# Mutating a nanobody against an archaeal deglycosidase-domain protein

The target is an archaeal C-glycoside deglycosidase beta subunit domain-containing protein.

Target sequence: MVKVPSFLLKKLYVKGSLKNTEDGFSFQIKNVLADATINEPMKVFVDGKEIDPANITLTVDSETIAVADVSSAKPFPFKVKMQITISVKGEPLSPGPHKIKIITSTKEYGVVTFEVSDKI

Starting nanobody binder, numbered sequentially along the chain: EVQLVESGGGVVQPGGSLRLSCAASGFILSKYFSYWYRQAAGIERELIASILLAGNTEYVDSVKGRFTISRDNSENTMYLQMNSLRAEDTGLYYCAAGRLLRKGEMEVYWGQGTLVTVSS

Every structure here is a computed model, and every binding outcome is a prediction rather than a measurement.

## Leucine in place of Ala54

How does binding shift, if at all, with this mutation in the binder? It is predicted to shift sharply downward. Ala54, in the CDR2 loop, rests against the target's Val32, whereas the mutant cannot be placed reliably on the target. Leucine may need more room than this spot offers. The starting design stays.

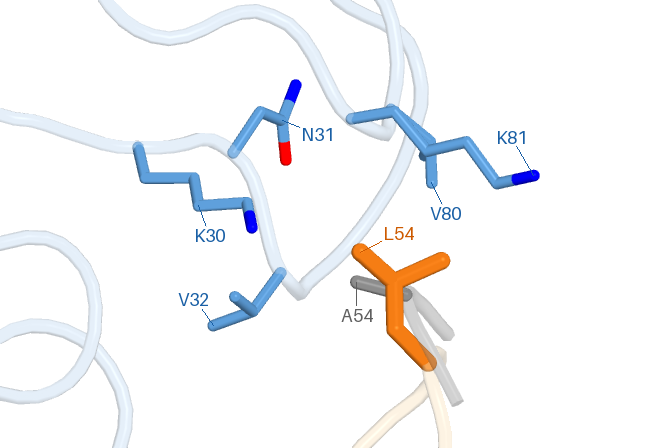
Leucine (orange) in place of Ala54 (gray), near target residues Asn31, Val32 and Val80 (blue). Dashes in these pictures mark polar contacts in a single prediction; the description keeps to bonds found in a majority of the models.

## Asparagine in place of Gly104

What is the effect of this CDR3 mutation? Favourable: predicted binding improves. Both residues form a backbone hydrogen bond with the target's Val4, and the binder's Lys103 loses its bond to the target's Lys3, so the contacts do not explain the gain. Asparagine, being less flexible than glycine, may steady the loop. Asn104 is carried forward.

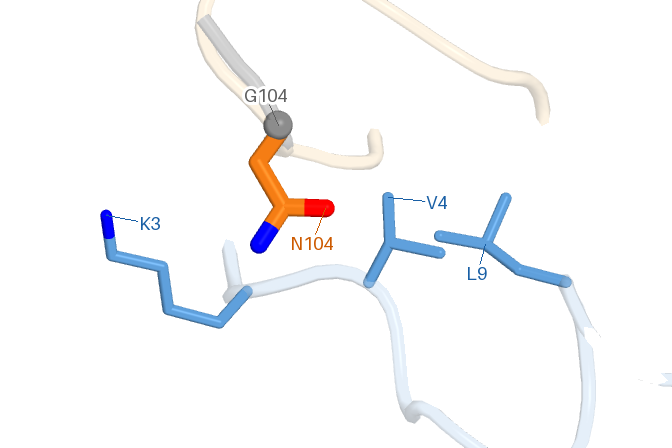
Asparagine in place of Gly104, with the target's Lys3, Val4 and Leu9.

## Tyrosine in place of Leu52, tryptophan in place of Ala54, isoleucine in place of Glu105

What consequence do these mutations have? Modelled binding becomes much weaker. Leu52 lies against the target's Leu8 and Lys11, Ala54 meets its Val32, and Glu105 only grazes its N-terminus. The mutant has no dependable binding arrangement, perhaps because two aromatic side chains crowd CDR2, and it is dropped.

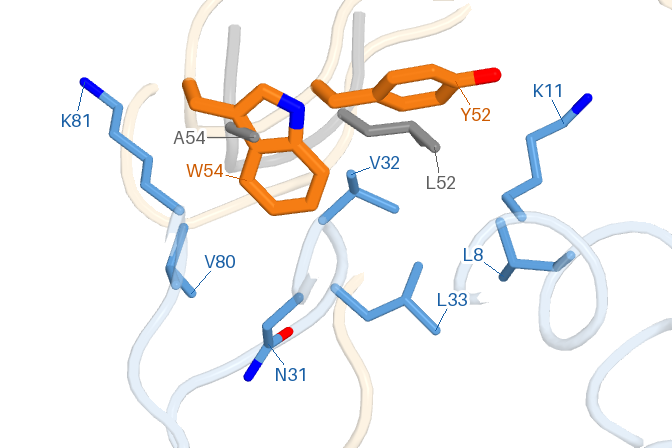
Tyrosine in place of Leu52 and tryptophan in place of Ala54, overlaid on the earlier pose near the target's Leu8, Lys11 and Val32.

## Methionine in place of both Leu52 and Leu53, tryptophan in place of Asn56

Is this mutant an upgrade or a downgrade? A large predicted downgrade, so it is discarded. The two leucines cover the target's Leu8, Lys11, Leu33, Ala34 and Val80, while Asn56 touches its Val32. No convincing complex emerges with the replacements. All are hydrophobic, which suggests that shape matters here as well as greasiness.

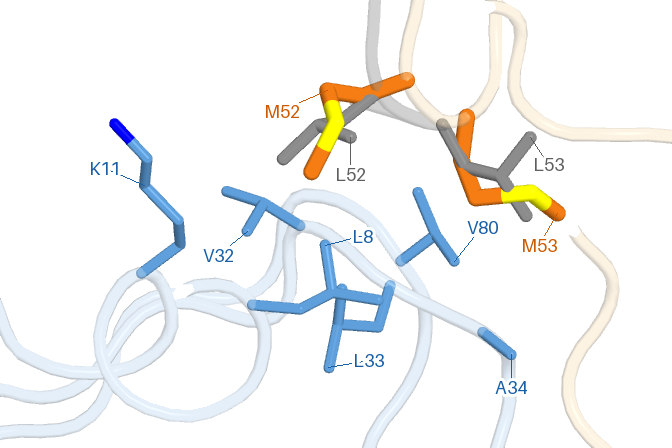
Methionine in place of Leu52 and Leu53, with the target's Leu8, Val32, Leu33 and Val80.

## Histidine in place of Glu58, serine in place of Glu105, glutamine in place of Met106

With these mutations introduced, is binding predicted to drop? No, it is predicted to rise. Glu58's salt bridge with the target's Lys11 gives way to histidine packing across the target's helix residues Phe7, Leu8 and Lys11. Position 105 remains peripheral. Gln106 keeps the backbone bond to the target's Val2 and packs against its Val2 and Val4, where methionine reaches Val4 and Leu8.

Nearby, the binder's Tyr35 takes over from Phe33 on the target's Leu8. A ring at 58 may suit this largely nonpolar helix, but no mutation can be credited alone. All three join the best design so far.

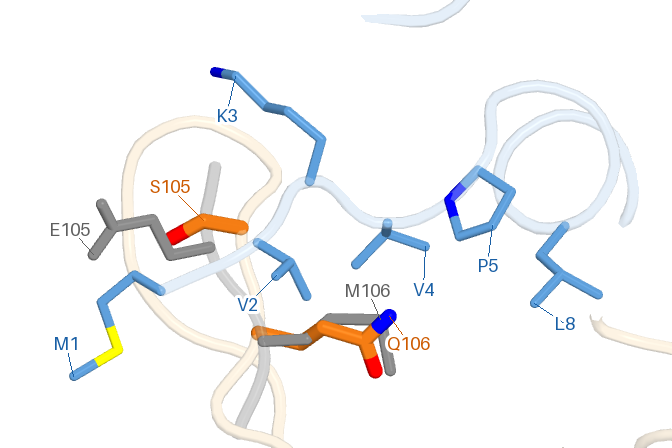
Glutamine in place of Met106 and serine in place of Glu105, beside the target's Val2, Lys3 and Val4.

## Leucine in place of Val108

Which way does binding shift, if at all? Downward, in the prediction. This CDR3 valine only brushes the target's Val2, while the longer leucine settles against it, and the binder's Ser50 gains contact with the target's Leu8. These added contacts do not explain the decline. Val108 stays.

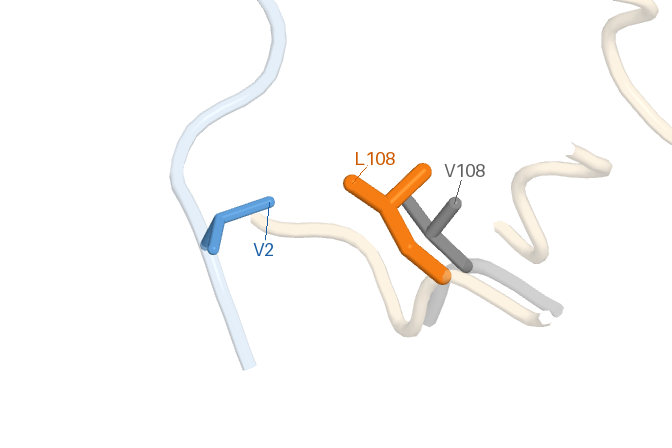
Leucine in place of Val108, beside the target's Val2.

## Proline in place of Leu53

How does this mutation affect binding? Very unfavourably: predicted binding suffers badly. Leu53 makes a backbone hydrogen bond with the target's Val32 and touches its Leu33, Ala34 and Val80. The mutant's placement is uncertain. Proline lacks an amide hydrogen and has a shorter reach, losses that these surroundings may not offset. This mutant is set aside.

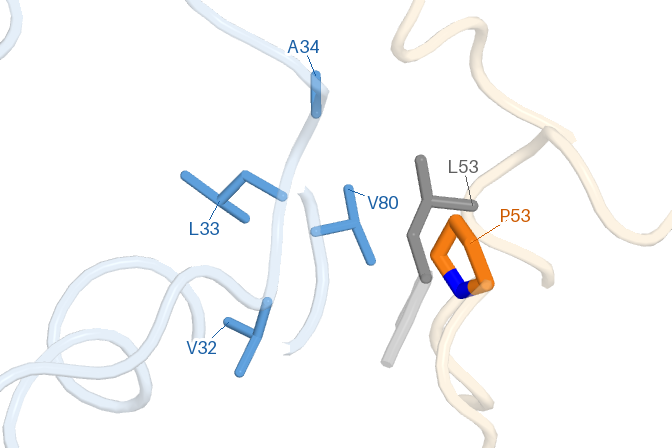
Proline in place of Leu53, overlaid on the earlier pose near the target's Val32, Leu33 and Val80.

## Serine in place of Tyr35, threonine in place of Leu52, tyrosine in place of Ser105

What consequence does this combination have? Binding is expected to become much weaker. Tyr35, in CDR1, shares the target's Leu8 with Leu52, which also meets its Lys11 and Val32. Ser105 skims the target's N-terminus. The mutant finds no settled position, possibly because small polar residues at 35 and 52 leave a hydrophobic surface poorly covered. It is dropped.

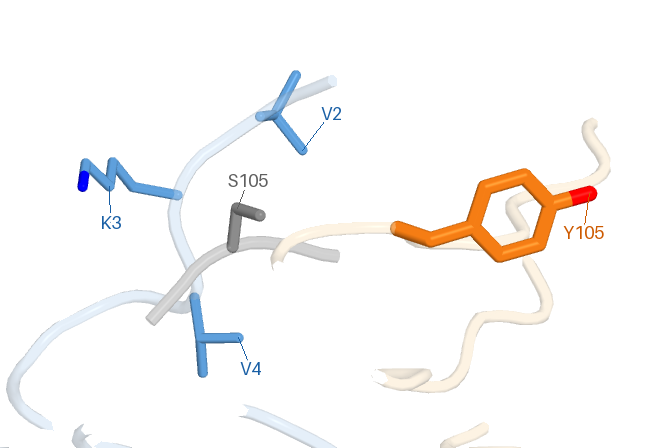
Tyrosine in place of Ser105, overlaid on the earlier pose beside the target's Val2, Lys3 and Val4.

## Proline in place of Leu53, aspartate in place of Asn56, leucine in place of Gln106

Is this an upgrade or a downgrade for binding? A steep predicted downgrade. Pro53 keeps only the contact with the target's Leu33, Asp56 adds a salt bridge to its Lys30, and Leu106 preserves glutamine's contacts. The binder's Leu52 and His58 both leave the target's Leu8, and His58 also leaves its Phe7. Although the binder's Phe33 now reaches that leucine, looser helix packing may outweigh the new charge pair. The mutant is not kept.

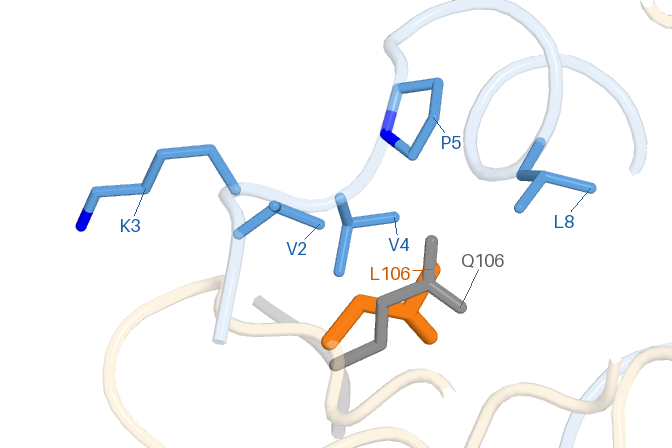
Leucine in place of Gln106, with the target's Val2, Lys3 and Val4.

## Methionine in place of Asn56, tyrosine in place of Leu100, phenylalanine in place of Leu101

Is binding predicted to drop with these mutations? Yes, by a wide margin. Asn56 touches the target's Val32. In CDR3, Leu100 meets the target's Leu33 and Tyr109, and Leu101 its Met1. No trustworthy complex is modelled for the mutant, whose bulkier side chains may not fit. The best design so far is unchanged.

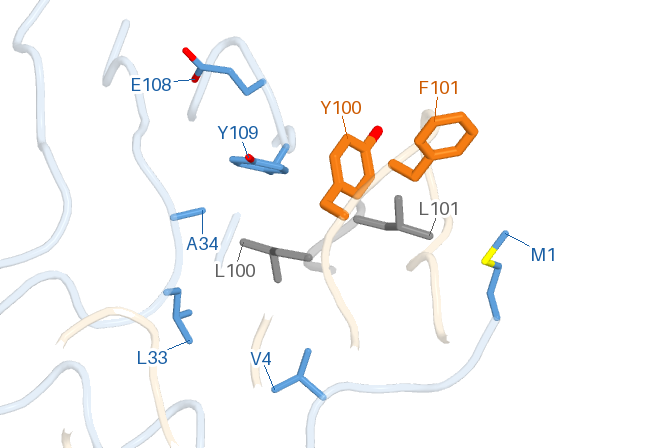
Tyrosine in place of Leu100 and phenylalanine in place of Leu101, overlaid on the earlier pose near the target's Met1, Leu33 and Tyr109.

## Methionine in place of Leu52, histidine in place of Arg102, valine in place of Gln106

How does binding shift with this mutant, if at all? Computed binding shifts far downward. Leu52 spans the target's Leu8, Lys11 and Val32. Arg102 bonds to the backbone of the target's Lys107 and lies against its Tyr109, while Gln106 pairs with the backbone of its Val2. The mutant cannot be positioned with confidence and is discarded. Histidine's shorter reach is one possible cause among the three changes.

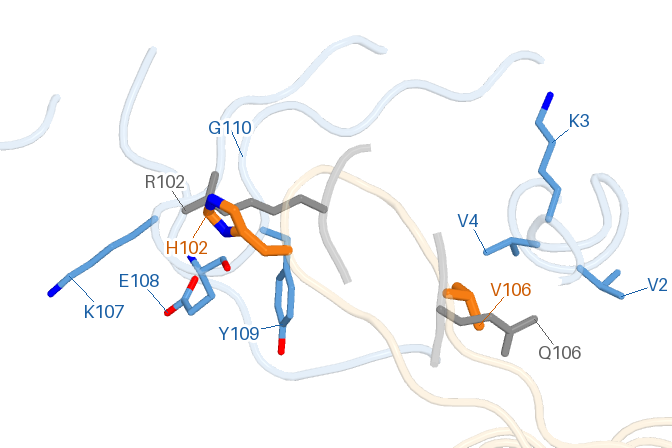
Valine in place of Gln106 and histidine in place of Arg102, with the target's Val2, Val4, Lys107 and Tyr109.

## Proline in place of Leu53, glycine in place of both Lys103 and Asn104

What is the effect on binding? Strongly unfavourable, as modelled. Leu53 and Lys103 hydrogen-bond through their backbones to the target's Val32 and Lys3, respectively. Asn104 bonds with the target's Val4 and Thr113 and touches its Leu9. The mutant has no clear binding mode, and adjacent glycines may leave CDR3 too floppy. It is not kept.

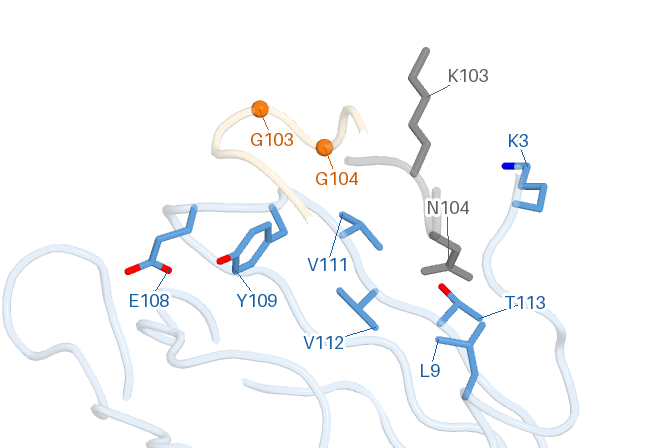
Glycine in place of Lys103 and Asn104, overlaid on the earlier pose near the target's Lys3, Leu9 and Thr113.

## Proline in place of Leu53, aspartate in place of Asn56, glycine in place of Lys103

What consequence do these mutations have for binding? It is predicted to become much stronger. Pro53 retains only the target's Leu33 from leucine's contacts, but the binder's Ala54 takes over the backbone bond with the target's Val32. Asp56 stays against that valine and adds a salt bridge to the target's Lys30. Gly103 gives up the bond to the target's Lys3 and merely grazes its Tyr109. The binder's Phe33 and Leu52 gain the target's Val4 and Leu33, respectively, while His58 leaves its Leu8.

Each mutation also appears in a mutant with much weaker predicted binding, so the benefit seems to depend on the combination, perhaps through a slight reseating of the loops. All three are carried forward.

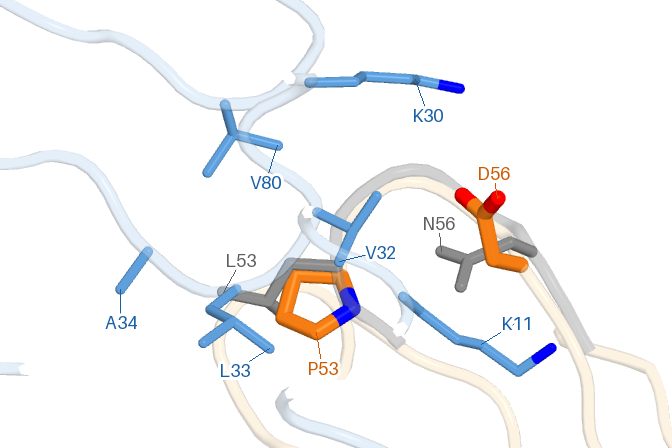
Proline in place of Leu53 and aspartate in place of Asn56, with the target's Lys30, Val32 and Leu33.

## Isoleucine in place of Leu29, tyrosine in place of both His58 and Ser105

Is this mutant an upgrade or a downgrade? A major downgrade in predicted binding. Position 29, in CDR1, makes no lasting contact either way. Tyr58 adds the target's Leu8 to Phe7 and Lys11, and Tyr105 adds its Lys3 to Met1. However, the binder's Asp56 loses its salt bridge to the target's Lys30, which may cost more than the extra packing returns. The mutant is dropped.

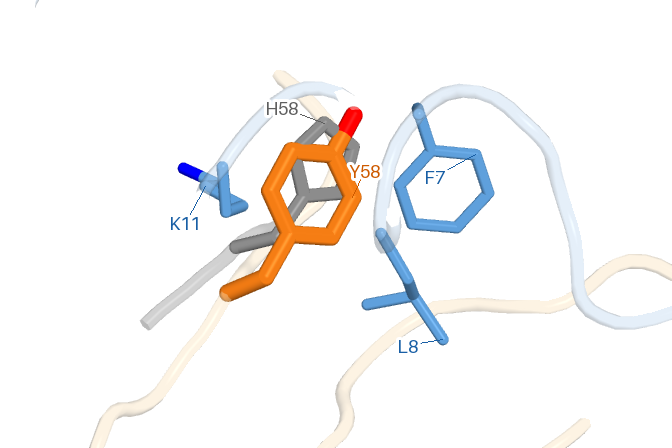
Tyrosine in place of His58, with the target's Phe7, Leu8 and Lys11.

## Phenylalanine in place of Leu52

If this mutation is introduced, is binding predicted to drop? Yes, sharply. Phenylalanine touches the same target residues as leucine: Leu8, Lys11, Val32 and Leu33. Yet the binder loses both Ala54's backbone bond to the target's Val32 and Asp56's salt bridge to its Lys30. The larger ring may wedge CDR2 away from these partners. Leu52 stays.

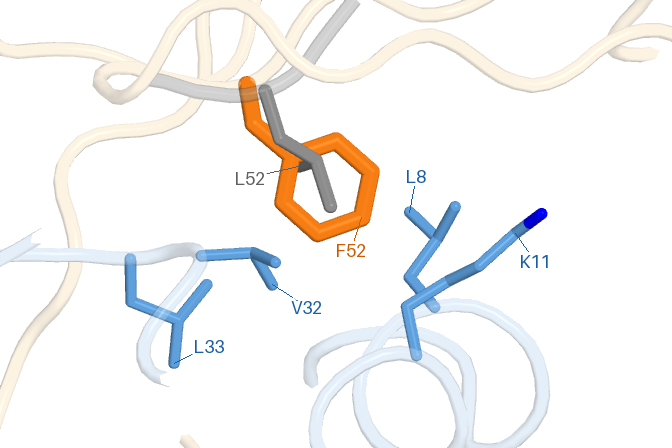
Phenylalanine in place of Leu52, with the target's Leu8, Lys11, Val32 and Leu33.

## Aspartate in place of Gly103

Does binding shift, and which way? It shifts far downward in the model. Glycine only brushes the target's Tyr109, and the mutant's placement is unreliable, so contacts offer little explanation. The loop may now rely on glycine's backbone freedom, or tolerate a negative charge poorly. Gly103 is retained.

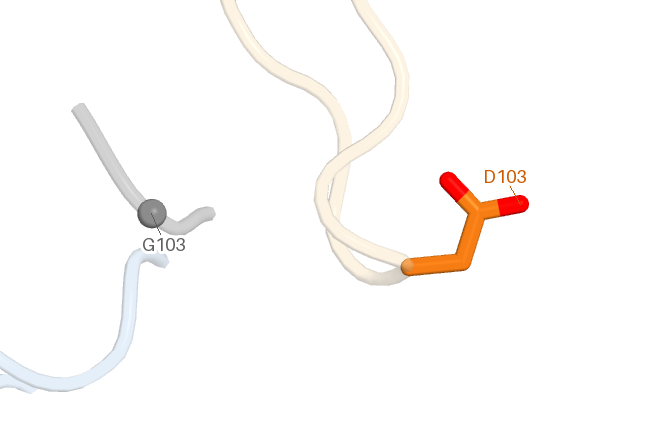
Aspartate in place of Gly103, overlaid on the earlier pose, with no target residue close enough to be drawn.

## Aspartate in place of Tyr35, threonine in place of Ala54, phenylalanine in place of Leu101

What effect does this set have? A very unfavourable one: predicted binding suffers greatly. Tyr35 covers the target's Leu8, Ala54 bonds with and rests on its Val32, and Leu101 meets its Met1. No dependable complex emerges, and the mutant is discarded. A charge beside the hydrophobic helix or extra bulk at 54 or 101 could each contribute.

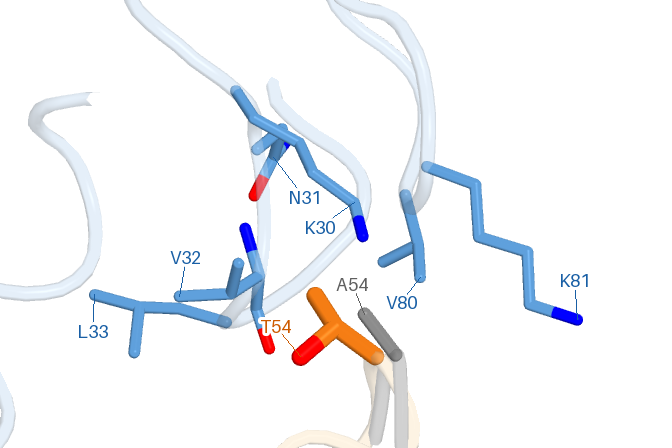
Threonine in place of Ala54, overlaid on the earlier pose near the target's Asn31, Val32 and Val80.

## Glycine in place of Pro53, tyrosine in place of His58, phenylalanine in place of Asn104

For binding, is this an upgrade or a downgrade? A large computed downgrade. Gly53 trades packing on the target's Leu33 for backbone bonds with its Val32 and Leu33. Tyr58 keeps the target's Lys11 but moves from its Phe7 to Leu8 and Val32. Phe104 contacts a broad hydrophobic patch and switches its backbone bond from the target's Val4 to Tyr109. The binder's Leu52 and Thr57 both lose the target's Lys11. The new contacts may reflect displaced loops more than a closer fit. The mutant is not kept.

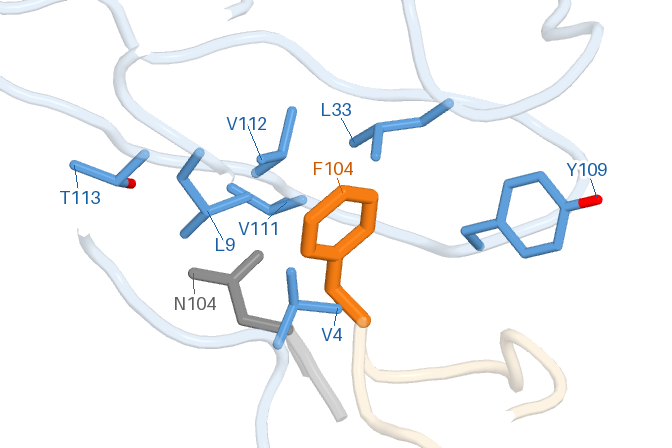
Phenylalanine in place of Asn104, with the target's Val4, Leu9, Leu33 and Tyr109.

## Aspartate in place of Arg102

What consequence does this charge reversal have? Predicted binding becomes weaker. Arginine donates a hydrogen bond to the backbone of the target's Lys107 and lies against its Tyr109. Aspartate only skims the target's Glu108, Tyr109 and Gly110. It is probably too short, and the nearby glutamate may repel it. Arg102 stays.

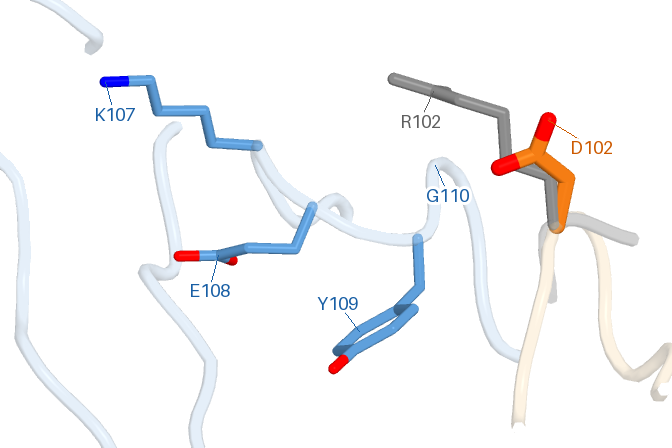
Aspartate in place of Arg102, with the target's Lys107, Glu108 and Tyr109.

## The final design and what the target favours

The best design overall has Pro53, Asp56, His58, Gly103, Asn104, Ser105 and Gln106. It is predicted to bind far better than the start, with a confidently modelled interface.

Final sequence: EVQLVESGGGVVQPGGSLRLSCAASGFILSKYFSYWYRQAAGIERELIASILPAGDTHYVDSVKGRFTISRDNSENTMYLQMNSLRAEDTGLYYCAAGRLLRGNSQEVYWGQGTLVTVSS

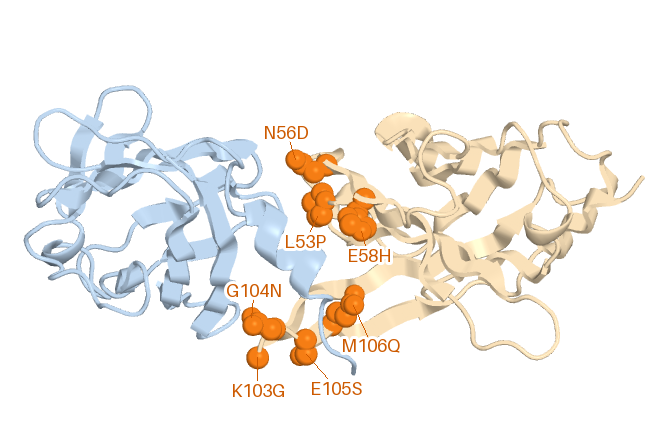
The final complex, with the target pale blue, the binder pale orange and the side chains that differ from the start as orange spheres.

The predictions favour a binder that covers the target's hydrophobic helix face and its Val32 and Leu33 with well-sized side chains. The binder's Leu52 bridges the two regions, supported by aromatic Phe33 and Tyr35, framework Leu47 and His58. Alongside them, small Ala54 supplies a backbone bond, and acidic Asp56 pairs with the target's Lys30. Pro53 is favoured only in the combination with Asp56 and Gly103.

In CDR3, the models favour Asn104 and Gln106 pairing their backbones with the target's N-terminus, leucines at 100 and 101 against its Tyr109 and Met1, and a long hydrogen-bond donor, Arg102, reaching its Lys107 backbone.

They disfavour aromatic bulk at 52, larger residues at 54, aspartate at 102 or 103, and leucine at 108. Extra packing does not reliably improve predicted binding, especially when existing backbone bonds or the salt bridge to the target's Lys30 are lost along the way.